The target is the HTH-type transcriptional regulator SarZ from Gammaproteobacteria.

Target sequence: MKNNKNLLLKNQLCFALYAATNSITRVYRPKLDKVGITYPQYLVLLVLWEFDGLTIKELATRLRLNSAMITPLVKRLEKIELIFRKRNSEDERKVNVFLTTKGKKLENSVSELQKQVASRTDLSDSNFYKLRDTLHNLVDTLSMDQSSSVVD

Starting minibinder: DNRLIRIFDRLFELLFWEDDRDELFELASKFADALESGGDPRELLRILERMMKYVSSEDGKAAIRELRAILESEQ

Modelled complex:
Amino acid sequence: MKNNKNLLLKNQLCFALYAATNSITRVYRPKLDKVGITYPQYLVLLVLWEFDGLTIKELATRLRLNSAMITPLVKRLEKIELIFRKRNSEDERKVNVFLTTKGKKLENSVSELQKQVASRTDLSDSNFYKLRDTLHNLVDTLSMDQSSSVVD
Amino acid sequence: DNRLIRIFDRLFELLFWEDDRDELFELASKFADALESGGDPRELLRILERMMKYVSSEDGKAAIRELRAILESEQ
Repeated sequence: MKNNKNLLLKNQLCFALYAATNSITRVYRPKLDKVGITYPQYLVLLVLWEFDGLTIKELATRLRLNSAMITPLVKRLEKIELIFRKRNSEDERKVNVFLTTKGKKLENSVSELQKQVASRTDLSDSNFYKLRDTLHNLVDTLSMDQSSSVVD
Repeated sequence: DNRLIRIFDRLFELLFWEDDRDELFELASKFADALESGGDPRELLRILERMMKYVSSEDGKAAIRELRAILESEQ
């Protein structure tokens, strides 16, 4: 009969985020499959469509991933001819990643795909962007404890 | 060949959500490099076995088992 309400599953922010993420990525997957890319590959392309020519490290930073996670994604995207790498002689940290013509053209198709996924949420524009911004703020807050205890 | 690559891309996507993802992505990078270098099935199988020790999701485990089955059938 007695429950600690803070321990009820429905009251767990962590579970809500887990379930929401799973639900959204399930909507993305069949759509991304039709264009021949995975969700992490899609994230790399999102960054490049905004800022072409980034290094592996810059991609990793923007995606909050380490470089070991980015390199296989970039190699795979290169094999399917959506990007190409332009590297300096020996330093892997100086590899720059560029969209091909095919990769640039894919943006419009994926833009329509993203609109379809966004519409499945049935959120008003106001609630959609408020939720997004709230989540970005949460990530920033939790990241500050790890990397910026001395930064104002 | 194409099936192996498709399942590996799926596995890599699933690893994105794992708690031990830094370790798993290091192993996945080694798998991709080994595959690109000639695809020695024995080395690929060893890497998959190490990944199985860290993967917690059932979908991830299933993808690893599928990759293992493909590699074993090529021997």

All structures and outcomes here come from computation rather than experiment.

D19G, when placed in the starting design, favorably shifts predicted binding. The starting design has no reliably modelled pose, and the binder's new Gly19, in a loop, makes no lasting target contact. Contacts therefore do not explain the gain, although glycine may allow the loop a more suitable turn. D19G is kept.

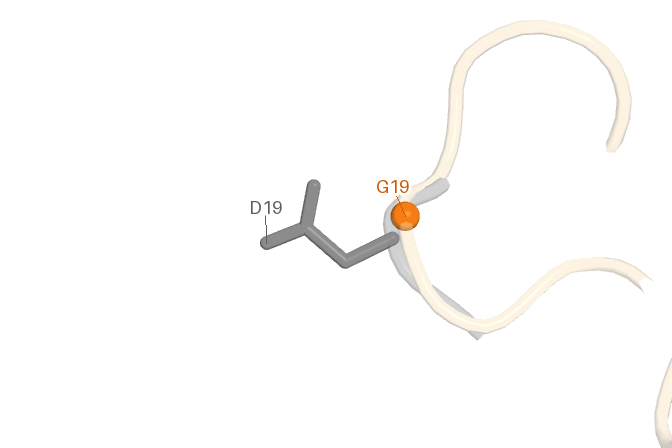
D19G, with the old side chain gray and the new residue orange; target residues, blue in other close-ups, are too distant to appear. These views use one predicted model apiece and draw its polar contacts as dashes; the discussion ignores those that don't recur across predictions.

There is reason to expect that S29F makes binding weaker than in the best design so far. Ser29, in binder helix 2, rests against target Pro72. With phenylalanine there, the binder's placement becomes uncertain, perhaps because the ring needs more room. Ser29 stays.

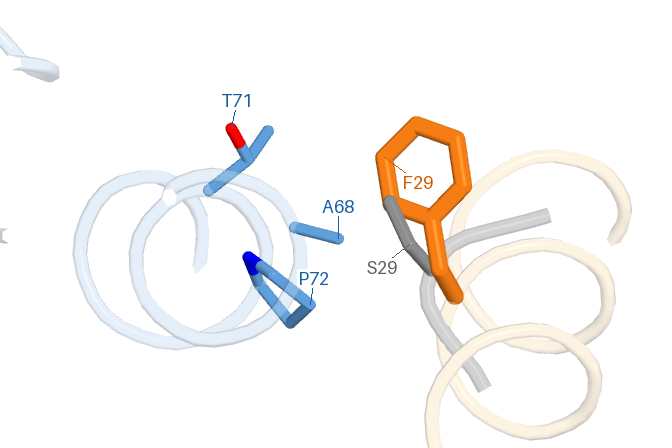
S29F beside target Ala68, Thr71 and Pro72.

Predicted affinity following S29Q turns out far lower. The serine that met target Pro72 again gives way to a larger residue, and this candidate, lacking a dependable pose, is dropped. Since both a polar and an aromatic replacement fare badly, size is the likely difficulty.

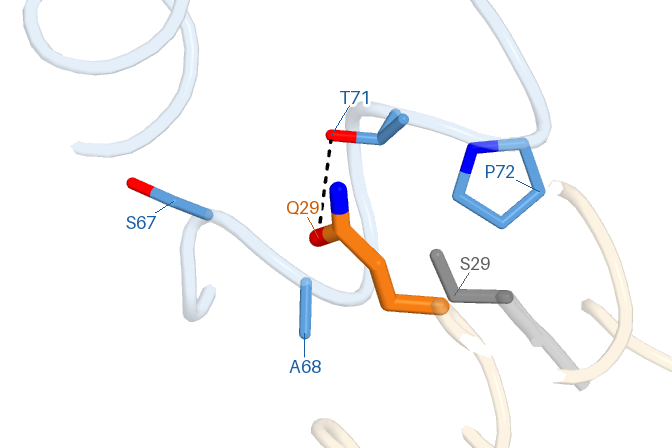
S29Q beside target Ser67, Ala68, Thr71 and Pro72.

The R10L/F16M/E26I/E36D candidate is predicted to bind far less tightly than the best design so far and is discarded. Beforehand, Phe16 in binder helix 1 nestles among target Pro40, Leu43, Leu65 and Met69, binder Glu26 grazes target Ala68, and binder Arg10 and Glu36 have no stable partners on the target. Afterward, no pose is convincing. Losing the ring from that hydrophobic patch is a plausible cause, but the substitutions cannot be separated.

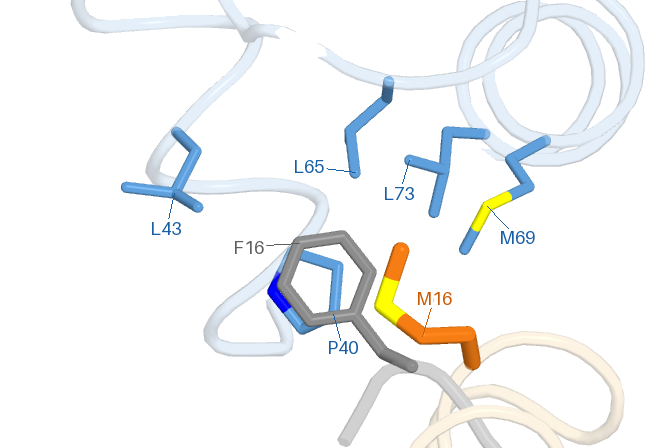
F16M among target Pro40, Leu43, Leu65, Met69 and Leu73.

With W17F installed, the design is expected to prove a roughly equivalent binder. Either ring at this helix 1 position lies against target Thr21, Thr25 and Tyr39, suggesting that tryptophan's extra bulk adds little. The binder keeps Trp17.

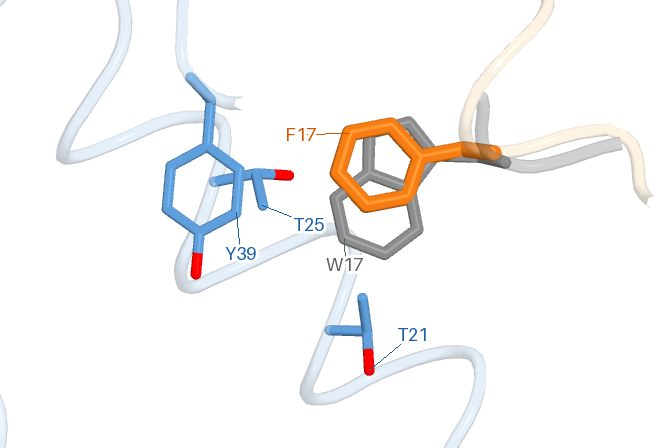
W17F beside target Thr21, Thr25 and Tyr39.

Checked in silico, R10S/F16M/W17Y looks like a large downgrade and is set aside. Binder Arg10 has no regular target contact to lose, whereas Phe16 covers the target's hydrophobic patch and Trp17 the surface around target Tyr39. The candidate cannot be placed reliably. Suspicion falls on F16M, shared with the earlier combination, although neither candidate isolates it.

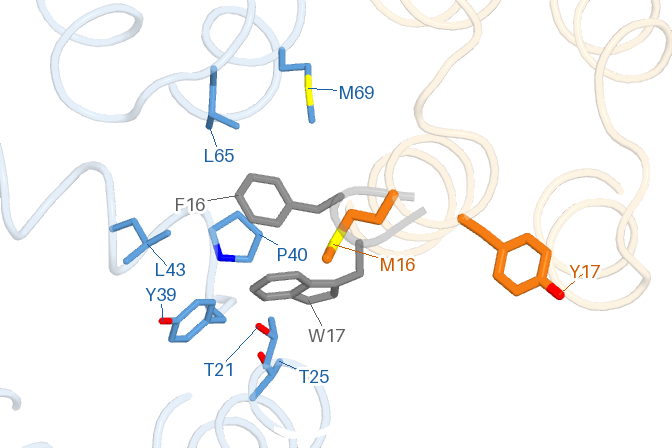
F16M/W17Y with target Thr21, Thr25, Tyr39, Pro40, Leu43, Leu65 and Met69.

S29A, when placed in the best design so far, leaves predicted binding about where it was. The alanine touches target Ala68 instead of Pro72, and binder Phe16 gains contact with target Tyr39. This position appears to need a small side chain more than a hydroxyl group. The candidate is not adopted.

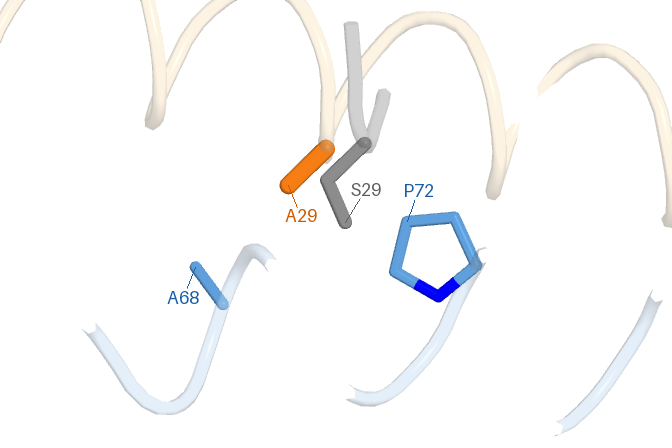
S29A beside target Ala68 and Pro72.

There is reason to expect that N2E/I5L/S29A makes binding stronger. In binder helix 1, Ile5 only brushes target Arg76, whereas Leu5 lies against both Arg76 and Lys79, whose long side chains offer nonpolar surface. Binder position 2 remains out of steady contact, Ala29 meets target Pro72 as serine did, and binder Phe16 adds target Tyr39. Because S29A alone changes little, I5L is a plausible contributor, though it is not separated from N2E. All three are carried forward.

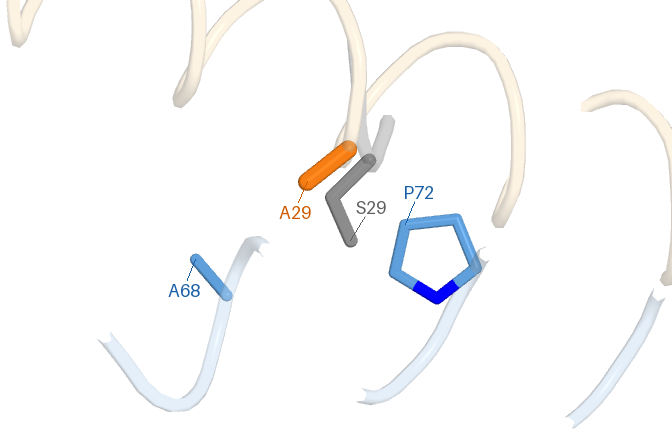
S29A, as part of N2E/I5L/S29A, beside target Ala68 and Pro72.

Computed affinity following D9W turns out far lower. Asp9, in binder helix 1, lies against target Arg76 and forms a salt bridge with it. Tryptophan removes the charge and adds bulk, either of which could explain the loss of a trustworthy pose. Asp9 is retained.

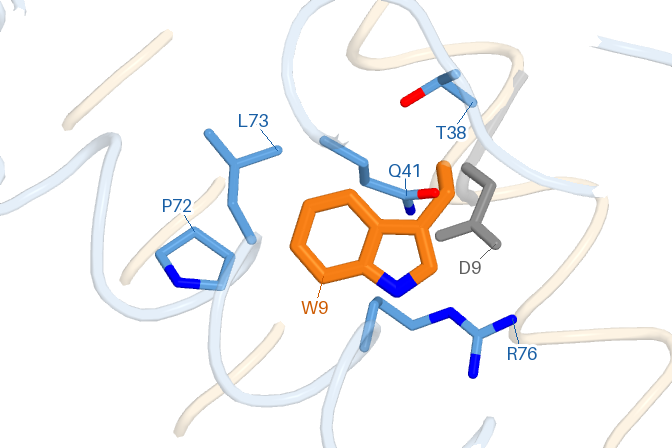
D9W laid onto the earlier design's pose, near target Thr38, Gln41, Pro72, Leu73 and Arg76.

The D9M candidate is predicted to bind far less tightly than the best design so far and is also rejected. Methionine is slimmer and more flexible than tryptophan, yet the pose is again unresolved. The missing charge opposite target Arg76 is the simplest explanation for both results.

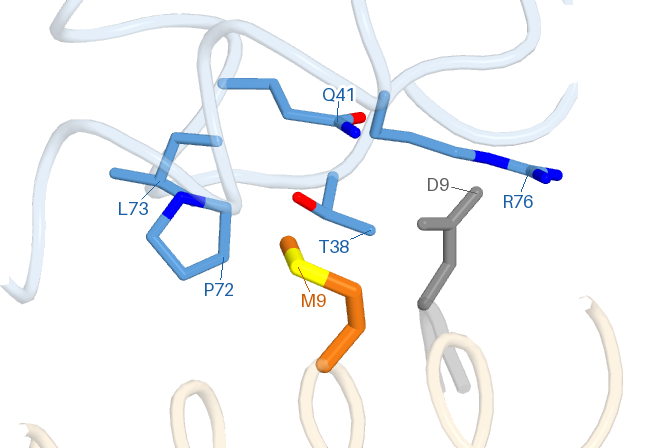
D9M near target Thr38, Gln41, Pro72, Leu73 and Arg76.

With D33W installed, the design is expected to prove an inferior binder. Asp33, in binder helix 2, forms a salt bridge with target Lys75, while tryptophan merely leans on that lysine. Packing apparently does not repay the lost charge pair, and the aspartate stays.

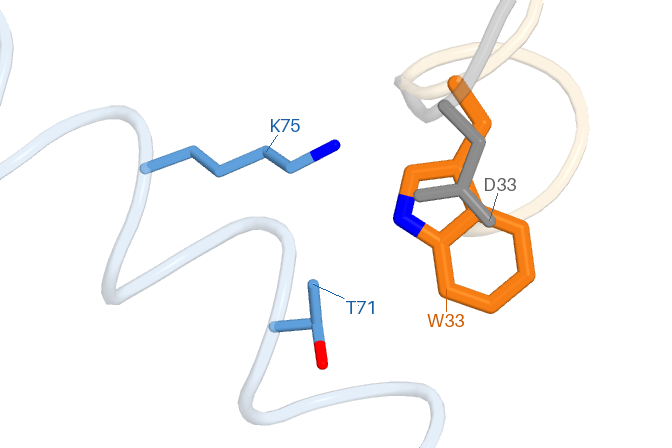
D33W beside target Thr71 and Lys75.

Checked in silico, F16E looks like a severe downgrade. Binder Phe16 contacts target Tyr39, Pro40, Leu43, Leu65 and Met69, and with glutamate no credible pose remains. Burying a charge among such nonpolar residues is probably too costly. Phe16 is kept.

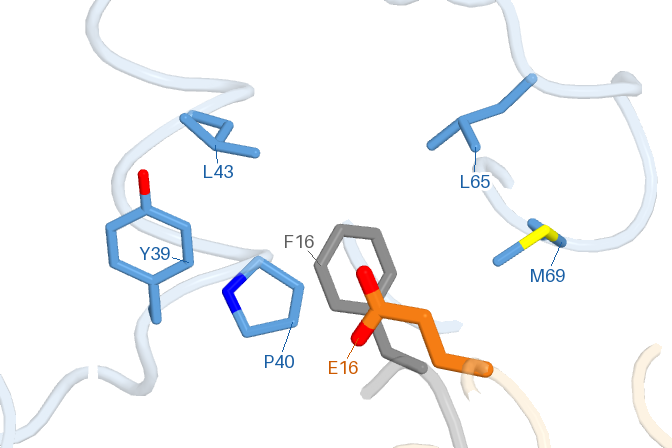
F16E among target Tyr39, Pro40, Leu43, Leu65 and Met69.

A63Y, when placed in the best design so far, favorably shifts modelled binding and is adopted. Neither residue at this helix 4 position consistently touches the target. Elsewhere, binder Arg10 gains a salt bridge with target Asp33. The effect may be indirect, but the contacts do not show how it arises.

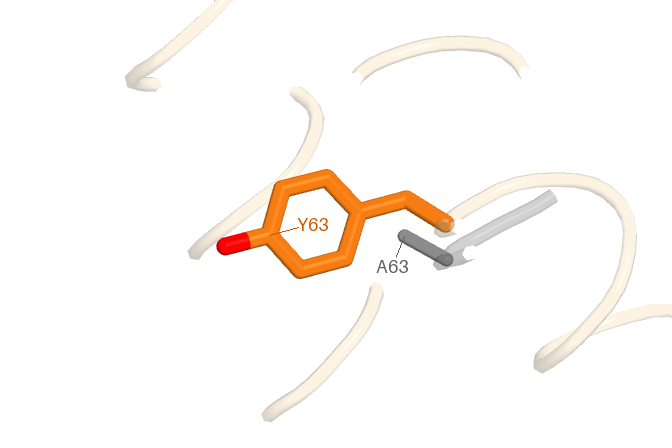
A63Y, with no target residue near enough to be drawn.

There is reason to expect that D20A/A32I/E36D makes binding stronger. In binder helix 2, Ile32 keeps alanine's contacts with target Pro72 and Lys75 and also reaches Arg76. Binder Glu36 pairs with target Lys75 and Arg85 but sits near the like charge of Glu78; the shorter Asp36 pairs with target Lys79 instead. Binder loop position 20 has no persistent contact either way.

Elsewhere, binder Asp22 gains packing against target Ala68, as do binder Ala29 and Asp33 against target Lys75, while binder Phe12, Glu13 and Phe16 lose packing against target Met69, Thr38 and Tyr39, respectively. A closer fit along helix 2 and less repulsion may outweigh those losses, though no single substitution can be credited. All three are kept.

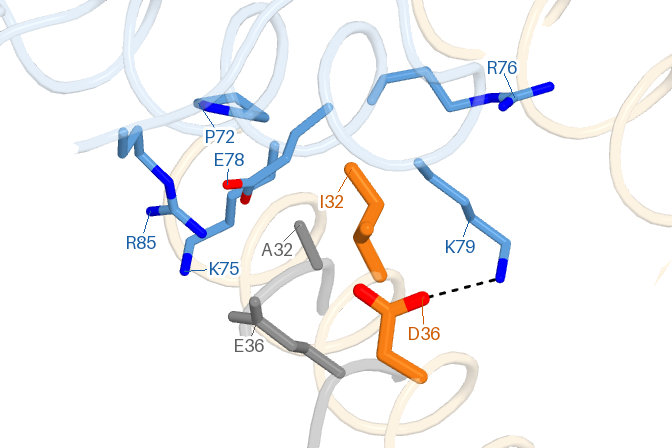
A32I/E36D with target Pro72, Lys75, Arg76, Glu78, Lys79 and Arg85.

Predicted affinity following W17F, tried in this new background, turns out essentially unchanged. Phenylalanine again preserves tryptophan's contacts with target Thr21, Thr25 and Tyr39, so either ring seems adequate. The best design so far still carries Trp17.

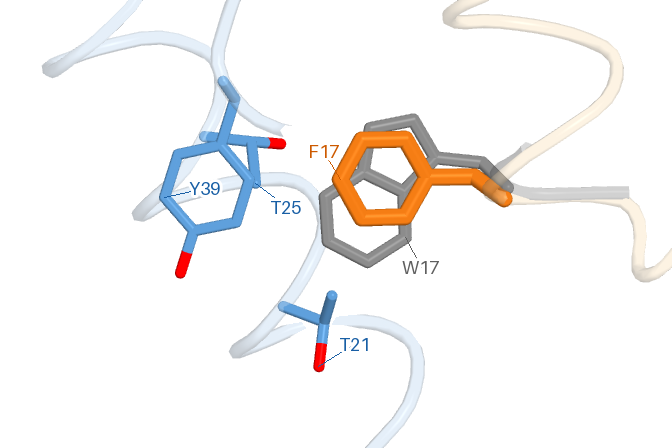
W17F near target Thr21, Thr25 and Tyr39.

The L14A/L15A/W17F/S37A candidate is predicted to bind more tightly than the best design so far and replaces it. Binder positions 14 and 15 in helix 1 and 37 in helix 2 make no sustained target contact before or after. Phe17 keeps target Thr25 and Tyr39 but loses Thr21. Binder Phe12 gains target Pro40, binder Ala28 gains target Pro72, and binder Asp33 loses its packing against target Lys75 while retaining the salt bridge. Since W17F alone is neutral, the alanines may help the helices settle differently, possibly together with the smaller ring.

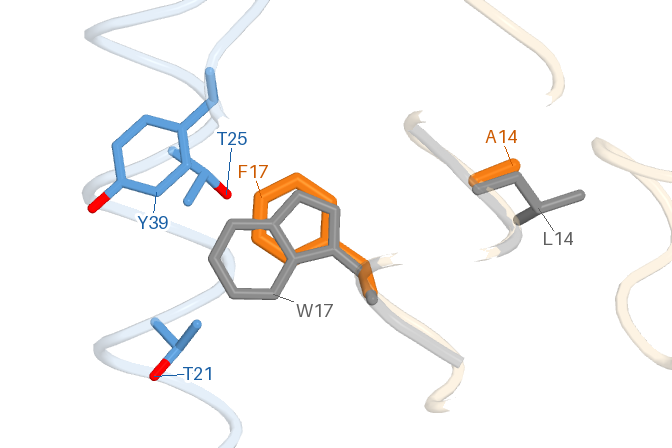
W17F and L14A, shown with target Thr21, Thr25 and Tyr39.

This candidate is the best overall and is predicted to bind far better than the starting design. It carries N2E/I5L/L14A/L15A/W17F/D19G/D20A/S29A/A32I/E36D/S37A/A63Y.

Final sequence: DERLLRIFDRLFEAAFFEGARDELFELAAKFIDALDAGGDPRELLRILERMMKYVSSEDGKAYIRELRAILESEQ

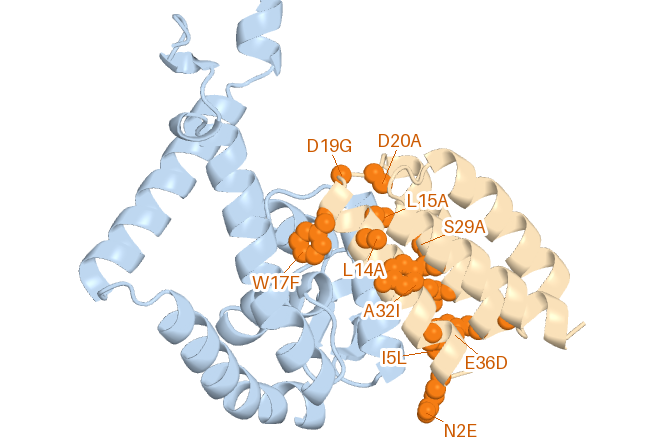
The whole final complex, with the target pale blue, the binder pale orange and side chains that differ from the start as orange spheres.

For this target, the predictions favor a binder whose first two helices combine hydrophobic packing with acidic side chains. Binder Phe16 suits target Pro40, Leu43, Leu65 and Met69, and either phenylalanine or tryptophan at binder position 17 suits target Thr25 and Tyr39. Binder Leu5 and Ile32 extend the packing along the target helix bearing Pro72, Arg76 and Lys79, joined by the binder's Phe8, Phe12 and Phe25, which are never varied. Binder position 29, facing target Pro72, does best with small serine or alanine.

The favored charge pairs join binder Asp9, Asp33 and Asp36 to target Arg76, Lys75 and Lys79, respectively, with the clearest support for Asp9 and Asp33. Binder Glu13 and Arg10 also pair with target Arg29 and Asp33. Away from the interface, the predictions favor binder Gly19 and Tyr63. They argue against bulk at binder position 29, a negative charge at 16, and trading the aspartate at 9 or 33 for a hydrophobic side chain.